# Replacements in a nanobody against a Mucor chromo domain-containing protein

The target was a chromo domain-containing protein from Mucor: MYIPPELNYDSDEDSKLEAAREKLKAKYKDMRIEKVTRRFKNATGQVKYSVIWANNPIEEMVPSKALQDHKDWDLVEHFEYQQAIRAAKKDKIY

The starting nanobody, numbered sequentially along its chain, was: QVQLVESGGGLVQAEGSLRLSCLVSGDTFRVAPLGWYRQAPGKQREFVARIFYDGLTHYADSVRGRFTISKDNSKKTLYLQMGSLQPEDTAVYYCRLISPVAYWGQGTQVTVSS

The two are predicted to dock like this:
């Protein structure tokens, strides 16, 4: 018997999403952030940051939820503060 | 010199609601990243919620859908509306501001009885 997706509680799907998130957190746990360069937000409200890693200069788009417990999370907040300061200065010009 | 003063904590029954406030002194309230953290006895301090200058919010999975972070720039006050409270939410709650270094309040105790 097929159960329509909206009537399917899908507890296995929630477990898979949590497991994937934990794997991603583990991947980044020992990596150090060199710089955060951009913030992206998609139509569903998911947030990613563009990150340059200290040991690999390739820029990578990283989900914010994979970084929220990261030891260098303060660099993400520093980026956000700098963006806010720039936005405030721009508004004052006009 | 930034000071943060939390208020609104207390004892509440499970499934109850509580609203925390954090009054901030200083000129950076509007632009600074702001957030709430909590620490239960014997546990590490954990992230609860944060809000950025443009209104973007993030929540810990354990509180998403139950807690709401907001701020009032004119009153320099950060809020945490807590609903559907459970005993596991028992902790000291701290507000935090980044400008560019972190500033913390002294905390307010929230105790949820079963």
């Amino acid at each position: 018997m097929y159960i329509p997706p909206e009537l399917n509680y899908d507890s296995d799907e929630d477990s898979k999403l949590e497991a994937a998130r934990e794997k991603l957190k583990a991947k980044y746990k020992d990596m150090r952030i060199e710089k955060v360069t951009r913030r992206f937000k998609n139509a569903t409200g998911q947030v990613k940051y563009s990150v340059i890693w200290a040991n690999n200069p390739i820029e990578e788009m990283v989900p914010s939820k994979a970084l929220q417990d990261h030891k260098d999370w303060d660099l993400v907040e520093h980026f956000e503060y700098q963006q806010a300061i720039r936005a405030a200065k721009k508004d004052k010009i006009y | 010199q930034v000071q943060l003063v939390e208020s609104g904590g207390g004892l509440v029954q499970a499934e109850g609601s509580l609203r925390l406030s954090c009054l901030v002194s200083g000129d950076t309230f509007r632009v600074a990243p702001l957030g709430w953290y909590r620490q239960a006895p014997g546990k590490q301090r954990e992230f609860v919620a944060r809000i950025f200058y443009d209104g973007l919010t993030h929540y810990a999975d354990s509180v998403r859908g139950r807690f709401t972070i907001s701020k009032d720039n004119s009153k320099k006050t950060l809020y945490l509306q807590m609903g559907s409270l459970q005993p596991e939410d028992t902790a000291v709650y701290y507000c935090r501001l980044i400008s560019p270094v972190a500033y913390w309040g002294q905390g307010t105790q929230v105790t949820v009885s079963s």

Nothing was measured experimentally; all structures and binding effects were computational predictions.

## Round 1: Y to F at position 53 and L to K at position 56

Swapped into the starting design, the first reference, these CDR2 replacements greatly impaired predicted binding. Binder Y53 had rested against target A84 and A87, and L56 against target R39, K41 and V47. The variant could not be placed reliably. Lysine may have been repelled by R39 and K41, but its effect was not isolated.

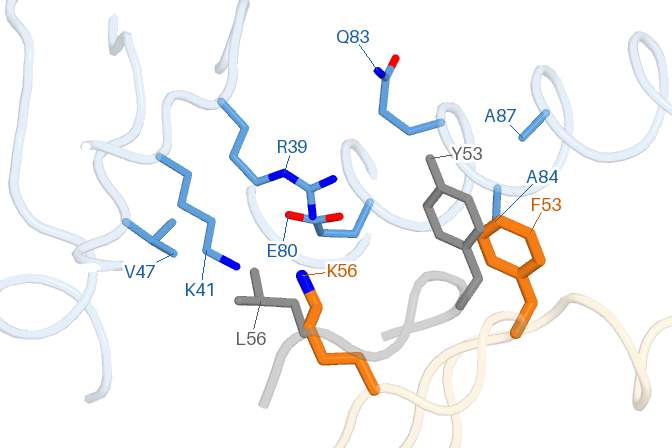
Y to F at position 53 and L to K at position 56, with old side chains gray, new ones orange, and target residues including R39, K41 and A84 blue. In every panel, a dashed line is a polar contact in that particular model; the text counts only contacts that most of the models share.

## Round 2: R to H at position 50 and R to N at position 96

Engineered into the reference, this pair loosened predicted binding sharply. Binder R50 in CDR2 had formed a salt bridge with target E77, and R96 in CDR3 with both D74 and E77. H50 kept the packing against target W73 and hydrogen-bonded to W73 and E77, while N96 made no stable contact. Hydrogen bonds, including new ones elsewhere, apparently could not replace the lost charge pairing.

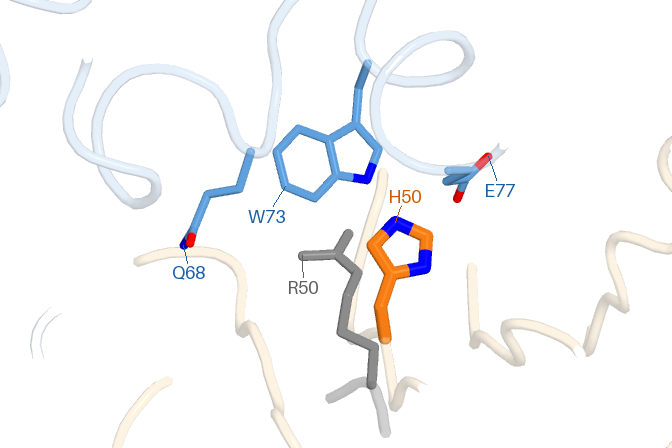
R to H at position 50, with target Q68, W73 and E77.

## Round 3: V to M at position 31

Benchmarked against the reference, this CDR1 variant ranked about equally for predicted binding and was not kept. Valine had touched target Y81, A84 and I85; methionine touched A84, I85 and A88. Exchanging one nonpolar contact for another along the helix seemed an even trade.

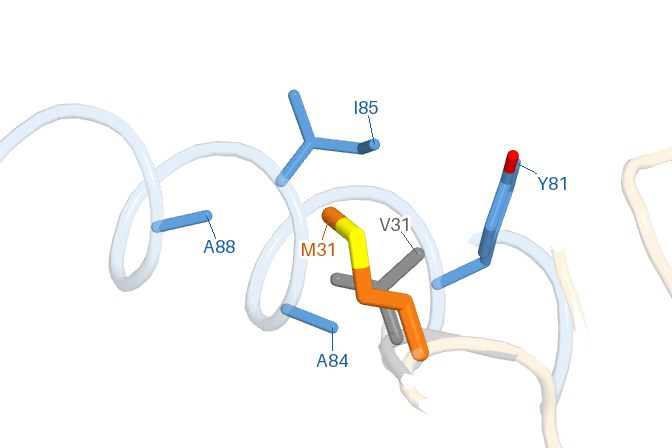
V to M at position 31, with target Y81, A84, I85 and A88.

## Round 4: Y to T at position 53

Swapped into the reference, threonine impaired predicted binding. Tyrosine had covered target A84 and A87, whereas the shorter side chain only grazed A84. Binder R50, F52 and D54 gained contacts, but the lost reach at position 53 probably mattered more.

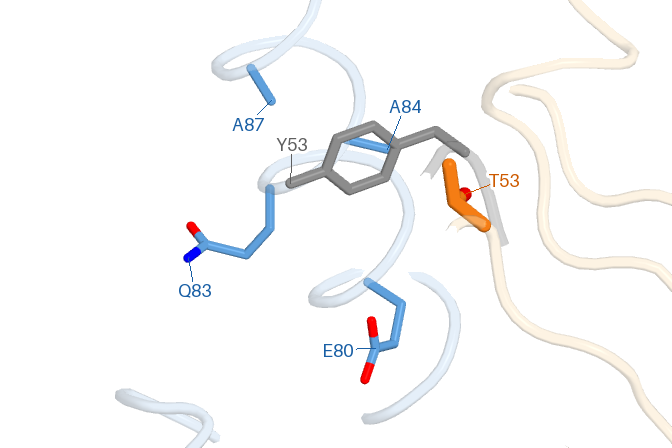
Y to T at position 53, with target A84 and A87.

## Round 5: F to T at position 52 and L to D at position 56

Built into the reference, these replacements greatly loosened modelled binding. Binder F52 had lain against target E80, and L56 against R39, K41 and V47. No dependable arrangement emerged for the variant. Although aspartate might have complemented the basic target residues, both replacements removed nonpolar surface, a plausible cause of the loss.

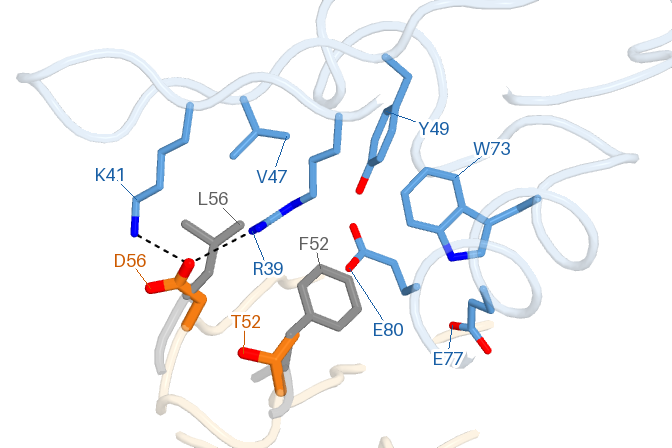
F to T at position 52 and L to D at position 56, with target R39, K41, V47 and E80.

## Round 6: S to I at position 99

Compared with the reference, this CDR3 variant ranked lower for predicted binding. Isoleucine met target Y81 as serine had, but neighbouring binder P100 lost its contact with that ring. The branched side chain may have crowded the loop.

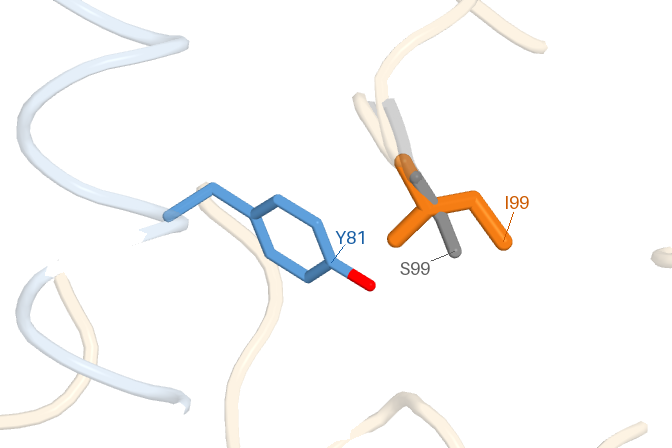
S to I at position 99, with target Y81.

## Round 7: Y to R at position 53 and Y to H at position 59

Swapped into the reference, this CDR2 pair boosted predicted binding, and both replacements were carried forward. Binder R53 gave up target A84, kept A87 and formed a salt bridge with D91. Binder Y59 had only brushed target Q68, whereas H59 made a backbone hydrogen bond to it.

Nearby, binder R50, F52 and D54 gained contacts with target Q68, W73 and K41, respectively, while CDR1 lost some packing. A better seated CDR2 may explain the gain, though neither replacement could be credited alone.

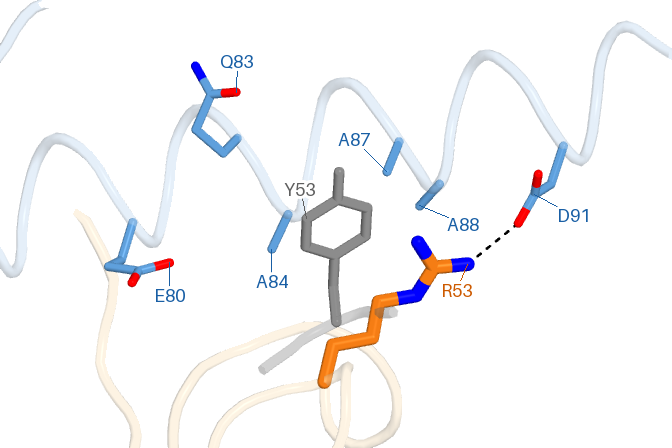
Y to R at position 53, with target A84, A87 and D91.

## Round 8: S to R at position 99 and P to F at position 100

Engineered into the new reference, these replacements severely loosened predicted binding. Both original CDR3 residues had leaned on target Y81, and the variant had no reliable placement. Added bulk or the loss of proline's backbone constraint could have disturbed the loop.

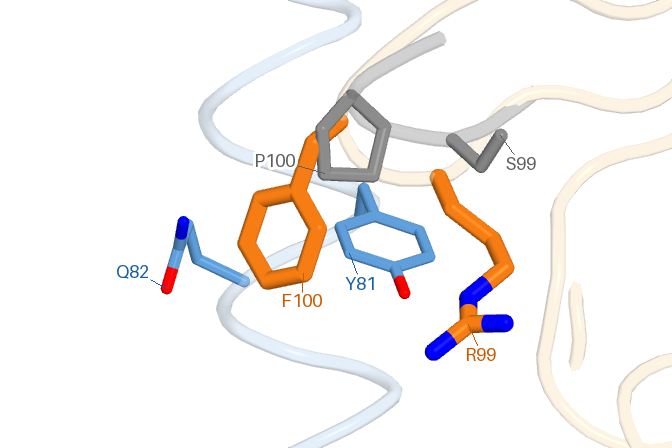
S to R at position 99 and P to F at position 100, laid onto the earlier design's pose, with target Y81 and Q82.

## Round 9: A to E at position 32 and F to M at position 52

Benchmarked against the reference, this variant ranked far lower for predicted binding. Binder A32 in CDR1 had touched target Y81, and F52 had packed against W73 and E80. The new contacts could not be assigned with confidence. Glutamate may have been unwelcome beside an acidic helix, or flexible methionine may have packed poorly.

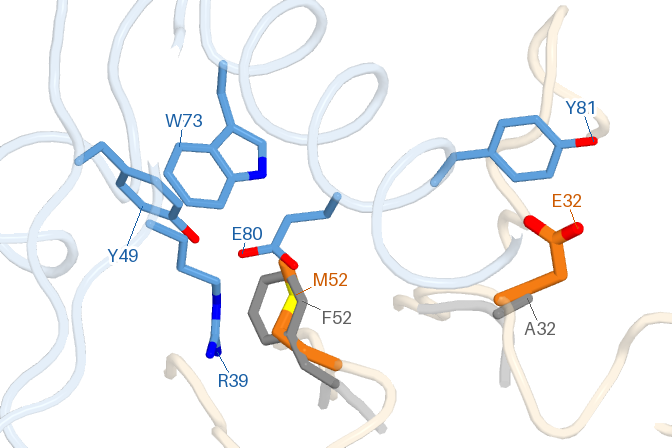
A to E at position 32 and F to M at position 52, with target W73, E80 and Y81.

## Round 10: H to F at position 58

Swapped into the reference, phenylalanine greatly impaired predicted binding. Binder H58 in CDR2 had hydrogen-bonded to target S64 while nestling against S64, Q68 and W73. The variant yielded no convincing complex. Phenylalanine is larger and lacks histidine's ring nitrogens, which suggested that an aromatic ring alone was insufficient here.

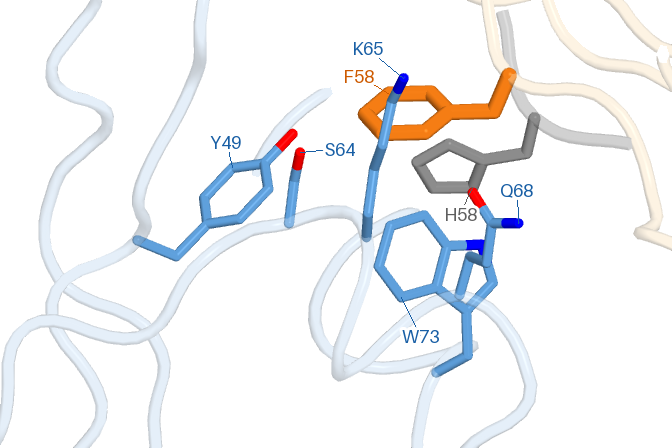
H to F at position 58, with target S64, Q68 and W73.

## Round 11: D to W at position 54 and R to N at position 96

Introduced into the reference, this pair loosened computed binding sharply. Binder D54 in CDR2 had formed salt bridges with target R39 and K41, and R96 with target E77. The variant's position was uncertain, but neither new side chain was charged, so lost charge pairing was a likely explanation.

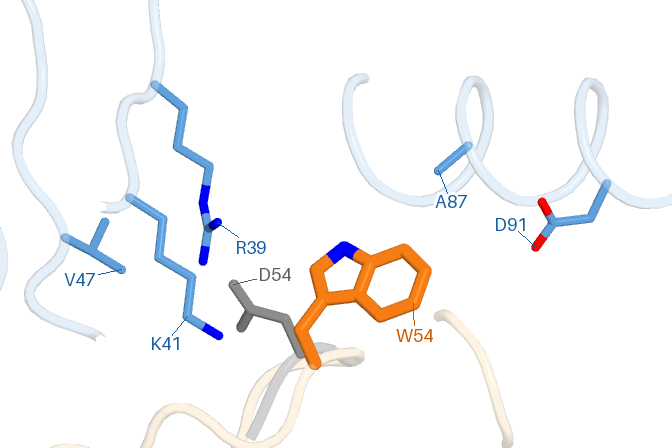
D to W at position 54, laid onto the earlier design's pose, with target R39 and K41.

## Round 12: S to I at position 99

Set against the reference, which now carried R53 and H59, this variant again ranked lower for predicted binding. Serine and isoleucine both touched target Y81, and this time no contact was lost elsewhere. The contacts did not explain the result, casting doubt on the P100 contact as the whole explanation in round 6.

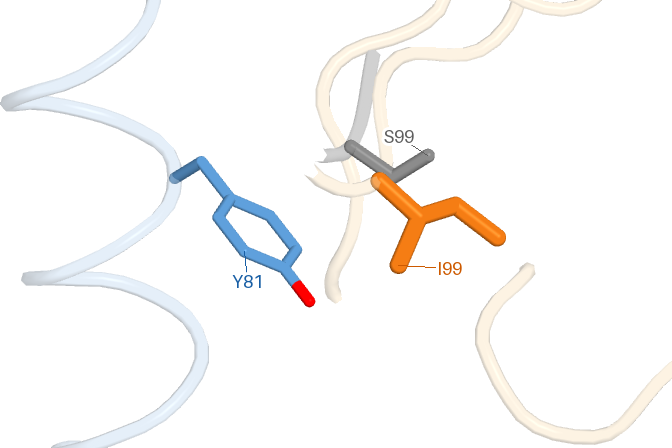
S to I at position 99, beside target Y81.

## Round 13: H to N at position 58

Swapped into the reference, asparagine severely impaired predicted binding. Histidine had fitted against target S64, Q68 and W73, but the variant could not be positioned confidently. Asparagine can form hydrogen bonds yet has no ring. Together with round 10, this suggested that the site needed both histidine's shape and its polarity.

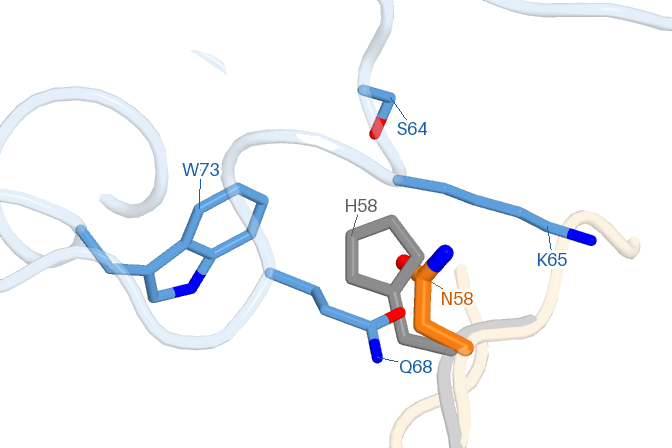
H to N at position 58, laid onto the earlier design's pose, with target S64, Q68 and W73.

## Round 14: F to I at position 52 and I to R at position 98

Engineered into the reference, these replacements tightened predicted binding, and both were kept. Binder I52 preserved phenylalanine's packing against target W73 and E80. In CDR3, I98 had simply rested on target E77; R98 added salt bridges to D74 and E77, plus packing and a hydrogen bond with H78.

Elsewhere, binder R53 exchanged its salt bridge with target D91 for a backbone hydrogen bond to the similarly charged R39, and binder D54 lost its bridge to K41. Extra positive charge at the acidic patch plausibly outweighed these losses, although R98 was never tested apart from I52.

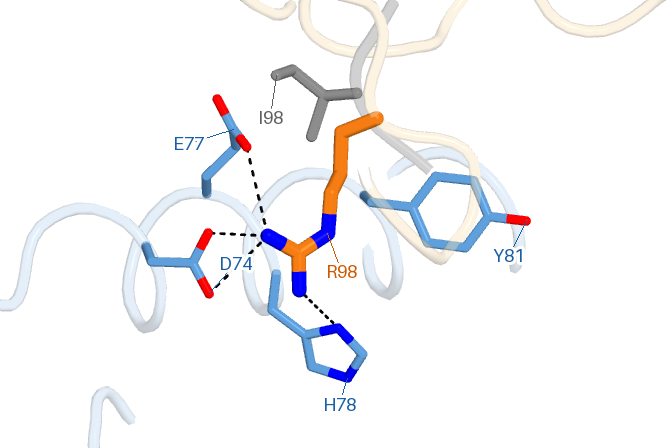
I to R at position 98, with target D74, E77 and H78.

## Round 15: L to Y at position 56

Benchmarked against the updated reference, this variant ranked higher for predicted binding and became the reference. Leucine had by then contacted only target V47; tyrosine kept V47 and also reached K65. Its longer, uncharged side chain probably suited a surface formed by valine and the hydrocarbon portion of lysine.

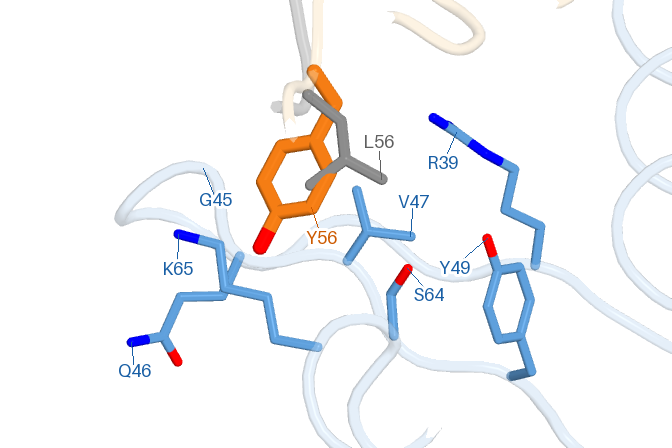
L to Y at position 56, with target V47 and K65.

## Round 16: Y to R at position 56 and S to N at position 99

Swapped into the reference, this pair greatly impaired predicted binding. Binder Y56 had spanned target V47 and K65, while S99 only skimmed Y81. No trustworthy arrangement was found for the variant. Arginine may have been repelled by target K65 and R39, but position 99 had also been sensitive, so either replacement could have contributed.

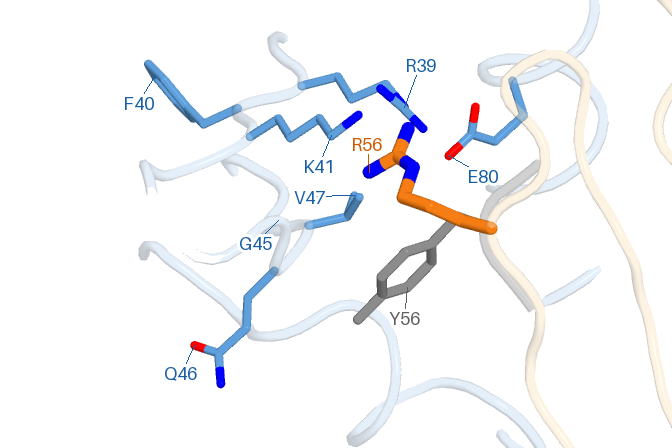
Y to R at position 56, laid onto the earlier design's pose, with target R39, K41 and V47.

## The final design and what the predictions favored

The best design came from round 15: QVQLVESGGGLVQAEGSLRLSCLVSGDTFRVAPLGWYRQAPGKQREFVARIIRDGYTHHADSVRGRFTISKDNSKKTLYLQMGSLQPEDTAVYYCRLRSPVAYWGQGTQVTVSS

It carried I52, R53, Y56, H59 and R98, ranked far above the start for predicted binding, and had a confidently modelled interface.

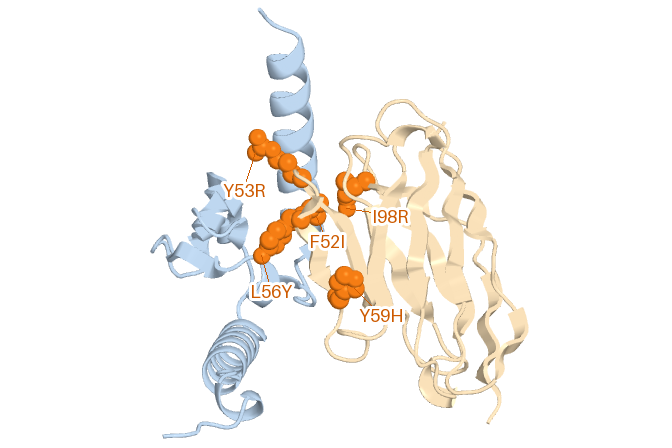
The whole final complex, with the target pale blue, the binder pale orange and side chains that differ from the start as orange spheres.

The predictions favored matching charges to separate target patches: binder R96 and R98 against acidic D74 and E77, and binder D54 against basic R39. Position 53 appeared to want a long side chain, with arginine finally lying against target R39, Q83 and A84. Most of this evidence came from paired replacements.

Packing and hydrogen bonds completed the modelled interface. Binder R50 and a hydrophobic residue at 52, isoleucine or phenylalanine, met target W73; binder H59 made a backbone hydrogen bond to Q68; and binder P33 and P100 rested on Y81. Single replacements gave the clearest preferences: tyrosine at 56 across target V47 and K65, histidine at 58 beside target S64, and small serine over isoleucine at 99.

The predictions argued against replacing binder H58, shortening position 53 to threonine or enlarging position 99. Every variant that placed a charge at 56 or removed one from 50, 54 or 96 also fared far worse, although each of those changes came with a second replacement.